A phenylalanine on a strand of the target, a response regulator from a Planctomycetota bacterium, marked the site studied here, with both its ring and its backbone within reach of a nanobody (VHH). Beside it lay a largely nonpolar stretch of helix, with glutamates around the edges. Nothing was measured at the bench: all structures and outcomes below came from computational prediction.

Target sequence: MNESARQSVVLVIEDDSESTSQCTPLVEALGATCYRVSTLEDAESVLVQNAPDVVIVDYSLPDGSGIDLISLIRQAPEHRNTPILLLTGEIHPNELERAVMMGIYAFLARPFSPEEFTKLVSAAIAEEAQRVRNDESK

Starting nanobody: DVQLVESGGGLVQPGGSLRLSCAASESNFSNYNWAWYRQGPGEQRELVAVILYIGQTFYADSVKGRFTISRDNAKNMVYLLMSNLRPEDTAVYYCNRIGSDPWGQGTQVTVSS

The predicted pose of the binder on its target:
């Protein structure tokens, strides 16, 4: 059952004003370490210091768009393939298309259930783990 | 030399249904995200529906509840099932891999009143 000692790291970027924030406890229930920040600027700082296995980003952030953050993440070689989930309420189709062009793993429409969140995040964790395993088998 | 061939369009009465098909000559089809777009007379091409390689779908508000996108990875096919068609749905419909520049000829859907 526990084949690996390595714990997955999930970075959550979500506006502090979200009164229904449930991302951290759900990530931790999956057995992953959760880093949570609330601004685009703080996310950039964490990404300089860390290599998360999954990133979850809110579309609306107090200092910018989650879409712009996705673009910045993809410009860094060390994060180019990291699975990214976009939390979205209402989004213009052109913005969603842009996010998909930058290679998001999934979007999660607000409001979402714990079950829907867990399914997508656990699949993203598994996909990243498989990618890392494939890279190690040369 | 990727080719996209849309088909299944036609003339239909309001309230009718059509199923559009898109054949893609793409060796890595199953790993890509696919979409349907449409372009009405004198309008810009707009996104209608998206299907991600993980199977998640998204729809423009104007078609939500009436259109269904699907894919068949074994046949390299993308489909758009259109129900309860309205005159406003009249357009040339295109499929494409998201982010790809070459477009097919599209398939005309005309909903007459």
């Amino acid at each position: 059952m526990n084949e690996s000692a390595r714990q997955s790291v999930v970075l959550v970027i979500e506006d502090d004003s979200e009164s229904t924030s449930q991302c951290t406890p759900l990530v931790e229930a999956l057995g992953a370490t959760c880093y949570r920040v609330s601004t685009l600027e703080d996310a950039e700082s964490v990404l300089v210091q860390n290599a998360p296995d999954v990133v979850i980003v809110d579309y609306s952030l107090p200092d910018g768009s989650g879409i712009d953050l996705i673009s910045l993440i993809r410009q860094a070689p060390e994060h180019r393939n990291t699975p990214i989930l976009l939390l979205t309420g209402e989004i213009h189709p052109n913005e969603l298309e842009r996010a998909v062009m930058m290679g998001i793993y999934a979007f999660l429409a607000r409001p979402f259930s714990p079950e829907e969140f867990t399914k997508l995040v656990s699949a993203a964790i598994a996909e990243e783990a498989q990618r890392v395993r494939n890279d190690e088998s040369k | 030399d990727v080719q996209l061939v849309e088909s299944g369009g036609g003339l239909v009465q309001p309230g009718g249904s059509l199923r559009l098909s898109c054949a893609a000559s793409e060796s890595n089809f199953s790993n890509y995200n696919w979409a349907w777009y449409r372009q009405g007379p004198g309008e810009q091409r707009e996104l209608v529906a998206v299907i991600l390689y993980i199977g998640q779908t998204f729809y423009a508000d104007s078609v939500k509840g009436r259109f269904t996108i699907s894919r068949d990875n074994a046949k390299n096919m993308v489909y758009l099932l259109m129900s309860n068609l309205r005159p406003e749905d009249t357009a040339v419909y295109y499929c494409n891999r998201i982010g790809s520049d070459p477009w097919g000829q599209g398939t005309q859907v005309t909903v007459s009143s």

Residues are numbered sequentially along each chain, not by an antibody scheme. At the start, the nanobody's CDR2 lay against the target's Tyr105, Ala106 and Phe107, while CDR1, CDR3 and the framework met the helical stretch from Pro93 to Met101. Each step applied replacements to the current lead, initially the starting design, and was compared with it.

## Step 1: N33G/Y53R/F58L

N33G/Y53R/F58L lowered predicted affinity. In CDR1, glycine gave up the contact Asn33 had made with the target's Val100. In CDR2, Arg53 still touched the target's Tyr105 and exchanged the tyrosine's hydrogen bond to Glu127 for a salt bridge, while Leu58 left the target's Phe107 and lay against Leu96, Glu97 and Val100.

The whole nanobody shifted. Its framework gained contacts with the target's Glu97 and Val100, but Tyr37 lost its hydrogen bond to Glu97 and Leu47 left Pro93. No single replacement could be blamed, and the starting design stayed the lead.

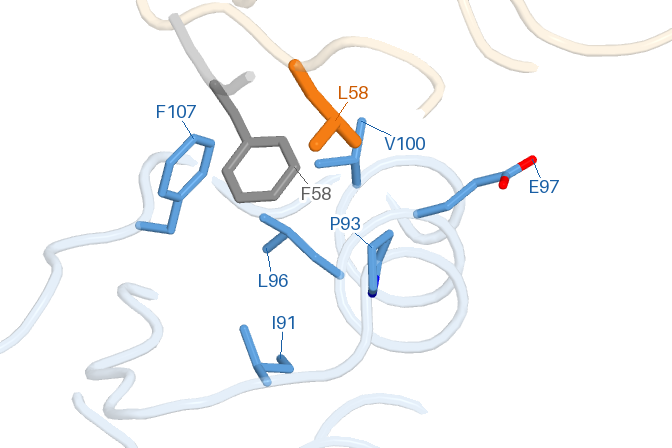
F58L with the old side chain in gray, the new one in orange and target residues, including Leu96, Glu97, Val100 and Phe107, in blue. In every panel, a dashed line is a polar contact in that particular model; some don't hold up in repeat predictions, and the text doesn't count them.

## Step 2: Y53Q

Y53Q was predicted to impair binding and was dropped. Glutamine kept a hydrogen bond to the target's Glu127 but lost the tyrosine ring's packing against Tyr105 and Glu127. Elsewhere, the nanobody's Tyr37 let go of Glu97 and its Asn33 let go of Val100, although Leu47 and Val50 picked up contacts with those target residues. A neutral hydrogen bond alone apparently did not make up for the ring.

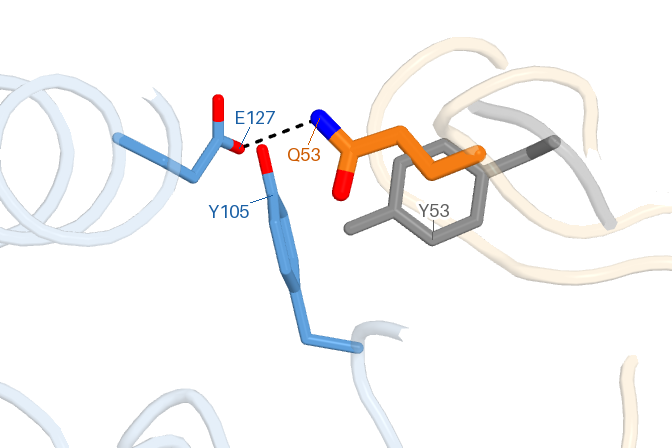
Y53Q beside the target's Tyr105 and Glu127.

## Step 3: Y53T/Q56N/T57K

With Y53T/Q56N/T57K, all in CDR2, predicted affinity increased. The short Thr53 no longer reached the target's Tyr105 or Glu127. Asn56, a methylene shorter than glutamine, lost contact with the target's Ala106 but still rested against Phe107 and hydrogen-bonded to its backbone. Lys57 only grazed Phe107, where threonine had made no lasting contact.

Such a thinning of contacts did not explain the result, and this step alone could not assign credit. All three replacements were carried forward in the new lead.

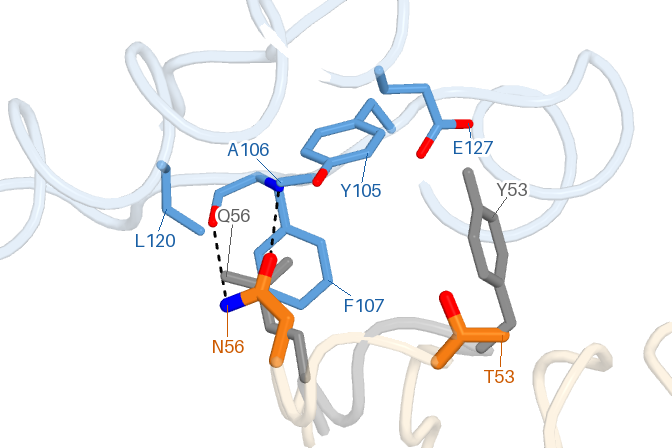
Q56N and Y53T with the target's Tyr105, Ala106, Phe107 and Glu127.

## Step 4: N56G

N56G brought a large predicted loss. The model could no longer place the nanobody reliably, so there were no new contacts to read. Glycine removed the amide that had met the backbone of the target's Phe107, and it would also have loosened the CDR2 loop. Either effect could have contributed, and Asn56 was retained.

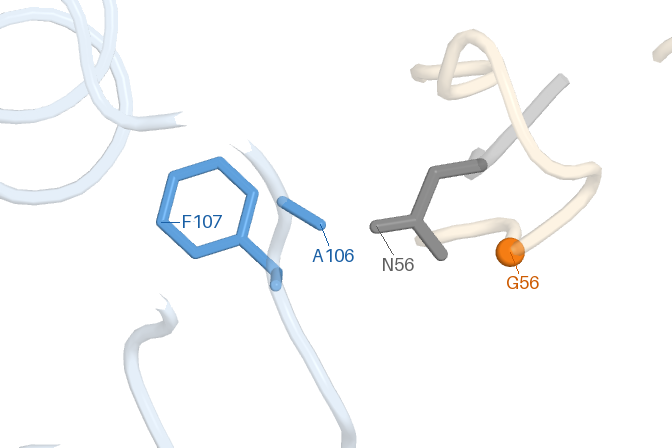
N56G next to the target's Ala106 and Phe107.

## Step 5: L52P/I54R/F58Y

After L52P/I54R/F58Y, predicted affinity was far lower, and the position of the nanobody became uncertain. In the current lead, these CDR2 residues formed a hydrophobic surface: Leu52 met the target's Val100, Ala106 and Phe107, Ile54 met Tyr105 and Ala106, and Phe58 met Pro93, Leu96 and Phe107.

Proline constrains the backbone, arginine brings a charge, and tyrosine adds a hydroxyl that needs a partner. Any of these might have disturbed that surface, and none was kept.

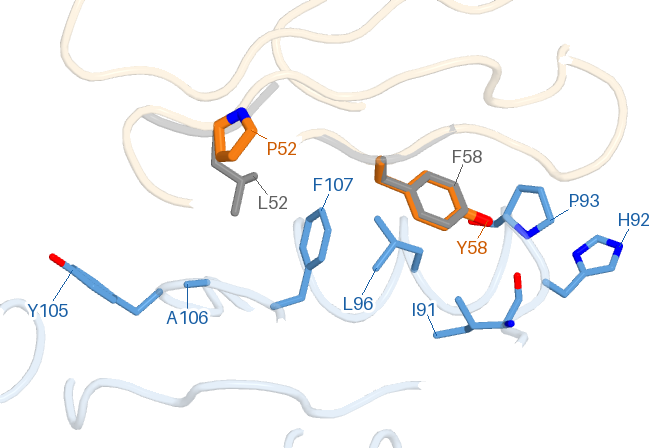
F58Y and L52P, overlaid on the earlier design's pose, near the target's Pro93, Leu96, Ala106 and Phe107.

## Step 6: L52Y

L52Y was predicted to be very harmful and left no dependable model of the complex. The nanobody's Leu52 had sat where Val100 on the target's helix meets Ala106 and Phe107 on its strand. A longer, flat side chain with a polar tip probably fitted that junction poorly. The lead was unchanged.

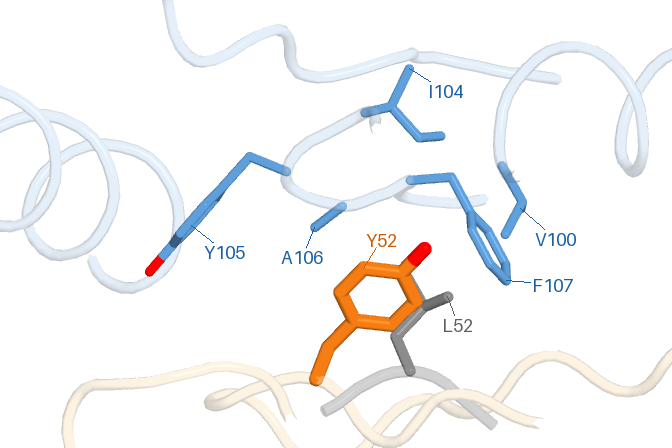
L52Y among the target's Val100, Ala106 and Phe107.

## Step 7: N56Q

N56Q, which restored the starting residue, sharply decreased predicted affinity. Gln56 hydrogen-bonded to the backbone of the target's Phe107, as asparagine had, and regained its contact with Ala106. The contacts therefore did not account for the drop, though the shorter amide may have made the same bond with less strain or less loss of mobility.

Asn56 stayed. Because this reversal isolated the position, it suggested that Q56N had contributed to the predicted gain in step 3.

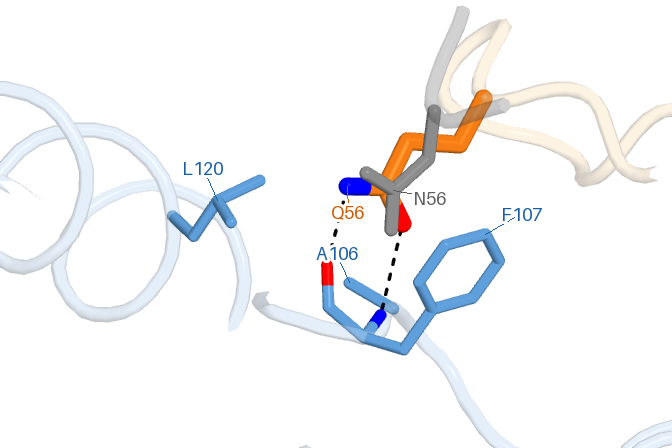
N56Q with the target's Ala106, Phe107 and Leu120.

## Step 8: L52W

For L52W, predicted affinity fell steeply, and no binding arrangement could be trusted. Tryptophan is hydrophobic, but its rigid indole is much larger than the leucine that had fitted against the target's Val100, Ala106 and Phe107. Together with L52Y, this suggested that size and shape mattered here as well as nonpolar character. The replacement was discarded.

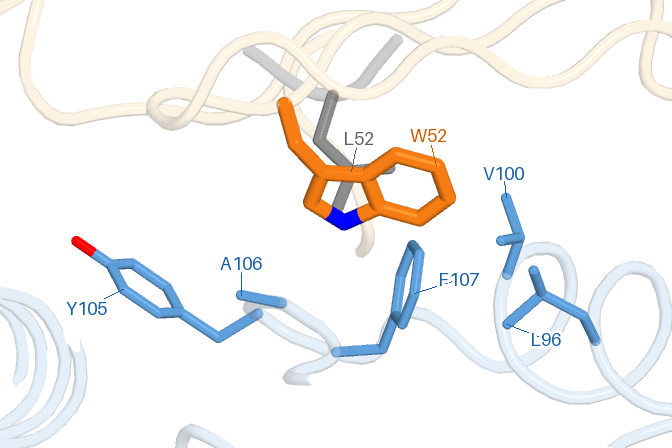
L52W near the target's Leu96, Val100, Ala106 and Phe107.

## Step 9: L52R

L52R gave a large predicted loss, again without a well-defined complex. Arginine is more flexible than the aromatic side chains, but it is long and charged, and the target residues that Leu52 had touched offered no acidic partner. The simplest reading of the single replacements was that this spot suited a compact aliphatic residue. Leu52 remained.

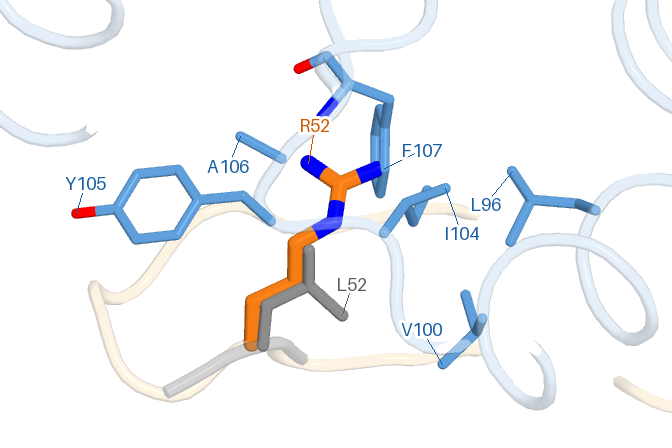
L52R, overlaid on the earlier design's pose, with the target's Val100, Ala106 and Phe107.

## Step 10: N31D/N56Q/F58N

The combination N31D/N56Q/F58N decreased predicted affinity and was not adopted. Position 31 in CDR1 stayed clear of the target with either residue. Gln56 again touched the target's Ala106 and Phe107 and kept the backbone hydrogen bond. The smaller, polar Asn58 still reached the target's Leu96 and Phe107 but not Pro93, which also lost its contact with the nanobody's Leu47.

Uncovering Pro93 may have cost something, but N56Q had been unfavorable by itself. The contacts did not show why this combination fared less badly than that single replacement.

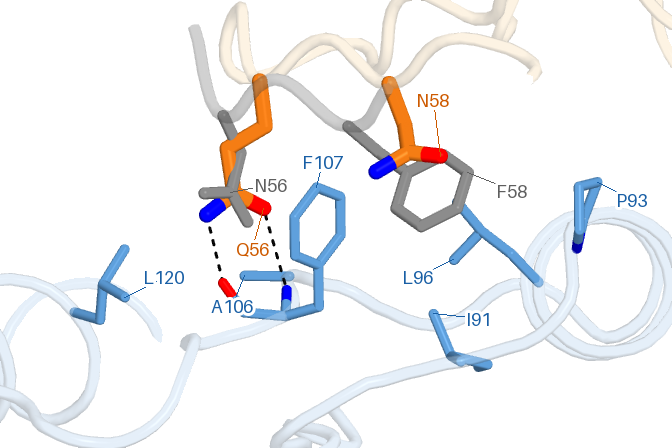
N56Q and F58N with the target's Pro93, Leu96, Ala106 and Phe107.

## Step 11: L52A/F58Y/I98L

L52A/F58Y/I98L was predicted to impair binding severely, and the model settled on no clear placement. Alanine would have left space where the nanobody's Leu52 had met the target's Val100, Ala106 and Phe107. Tyr58 added a hydroxyl to a ring with nonpolar neighbors, and Leu98 reshaped the CDR3 residue that had covered the target's Val100 and Met101. The effects could not be separated, and the lead stood.

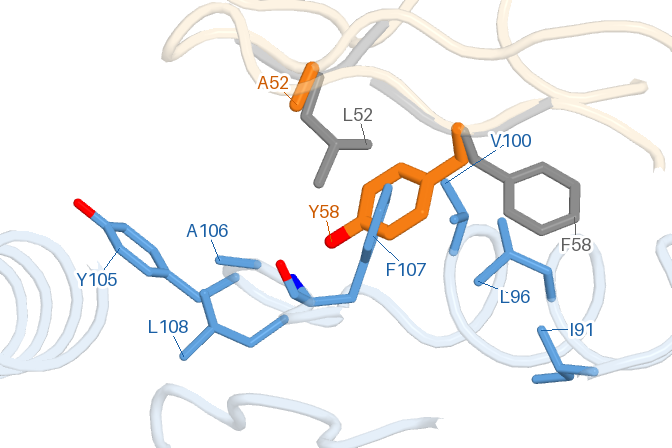
F58Y and L52A, overlaid on the earlier design's pose, beside the target's Leu96, Val100, Ala106 and Phe107.

## Step 12: T53R

T53R produced a predicted gain. Threonine had made no lasting contact, whereas arginine reached the target's Glu127 and formed a salt bridge. Its length and positive charge suited an acidic residue at the edge of the site, which probably explained the result. The same residue had appeared in step 1, where its effect could not be told apart from those of the accompanying replacements. Arg53 joined Asn56 and Lys57 in the new lead.

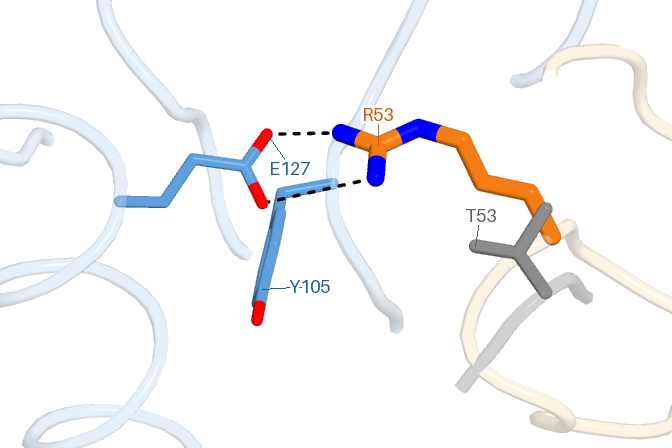
T53R with the target's Tyr105 and Glu127.

## Step 13: N56Q/K57T/F58S

With N56Q/K57T/F58S, predicted affinity was lower than for the current lead. Gln56 made its familiar contacts with the target's Ala106 and Phe107, and Thr57 lost the lysine's faint touch on Phe107. Ser58 only brushed the target's Leu96, where phenylalanine had spanned Pro93, Leu96 and Phe107. The nanobody's Leu47 gained a contact with the target's Glu97.

Losing the ring was a plausible cause, but the presence of N56Q again prevented a firm attribution. The set was dropped.

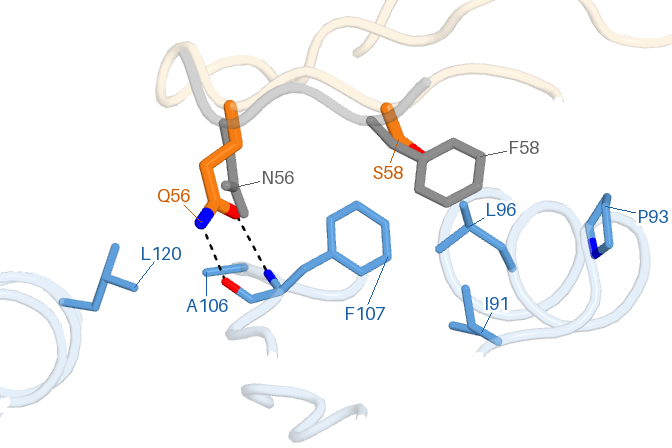
N56Q and F58S near the target's Pro93, Leu96, Ala106 and Phe107.

## Step 14: I98L

I98L in CDR3 was predicted to be harmful. Isoleucine had lain against the target's Val100 and Met101; leucine kept Val100 but touched Glu97 in place of Met101. The nanobody's Asn56 also picked up a contact with the target's Ala106. The two isomers differ only in where they branch, and that difference seemed to trade a nonpolar partner for a less suitable charged one. Ile98 was kept.

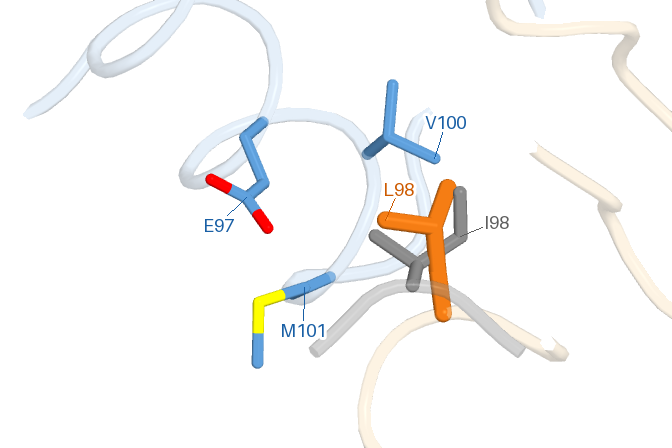
I98L against the target's Glu97, Val100 and Met101.

## Step 15: R53K/I54M/G99I

Predicted affinity after R53K/I54M/G99I was much lower, and the modelled complex was too uncertain to interpret. Lysine kept the charge that had paired with the target's Glu127, but with a shorter reach. Methionine put a flexible chain where the nanobody's Ile54 had met the target's Tyr105 and Ala106. In CDR3, Gly99 had just skimmed the target's Glu97 and Met101, so isoleucine may have crowded the helix. None of these possibilities was isolated, and the lead did not change.

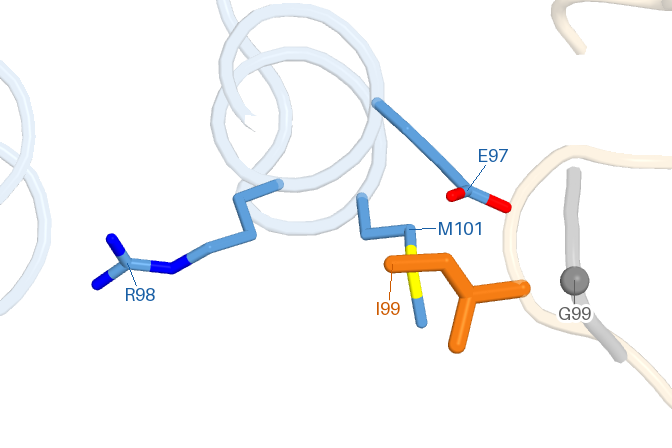
G99I, overlaid on the earlier design's pose, beside the target's Glu97, Arg98 and Met101.

## Step 16: I54M/K57E/I98F

I54M/K57E/I98F led to a large predicted loss, with no reliable docking of the nanobody. Met54 again altered the residue facing the target's Tyr105 and Ala106. Glu57 reversed a charge near a site bordered by glutamates, and Phe98 put a bulky ring where isoleucine had fitted the target's Val100 and Met101. Crowding or repulsion could have been responsible, but the cause remained open and the replacements were discarded.

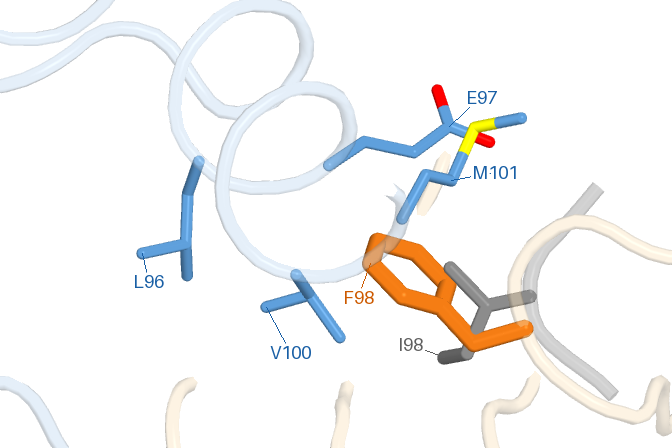
I98F, overlaid on the earlier design's pose, with the target's Leu96, Glu97, Val100 and Met101.

## The final design

The best design overall was the lead from step 12, which differed from the start by Y53R/Q56N/T57K. Its predicted affinity was far higher than that of the starting nanobody, and its interface was modelled with confidence.

Final nanobody: DVQLVESGGGLVQPGGSLRLSCAASESNFSNYNWAWYRQGPGEQRELVAVILRIGNKFYADSVKGRFTISRDNAKNMVYLLMSNLRPEDTAVYYCNRIGSDPWGQGTQVTVSS

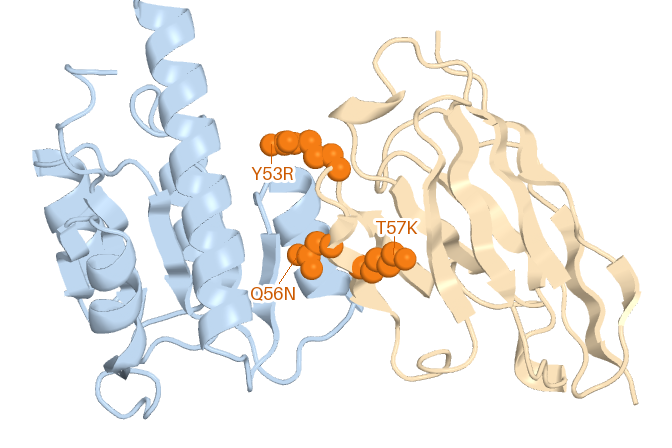
The final complex, with the target in pale blue, the nanobody in pale orange and the side chains that differ from the start as orange spheres.

## What the target wants

The predictions favored a closely fitted hydrophobic center. The nanobody's Leu52 bridged the target's Val100, Ala106 and Phe107, and its Ile98 covered Val100 and Met101 better than leucine did. Ile54, against the target's Tyr105 and Ala106, and Phe58, against Pro93, Leu96 and Phe107, completed the surface. Both were only replaced in combinations, so the case for them was weaker.

Among polar contacts, the predictions favored the short amide of Asn56 at the backbone of the target's Phe107, and Arg53 paired with the target's Glu127. The role of Lys57 was never isolated. In the final model, the nanobody's Tyr37 also hydrogen-bonded to the target's Glu97, Leu47 rested on Pro93 and Asn33 touched Val100. Its Asp61 lay near the target's Glu90, a possible repulsion that went untested.

The predictions argued most strongly against aromatic or long, charged side chains at nanobody position 52, and against removing or lengthening the amide side chain at position 56. They also gave reason to be wary of small polar residues at 58 and added bulk at 98 or 99, though that evidence came only from combined replacements.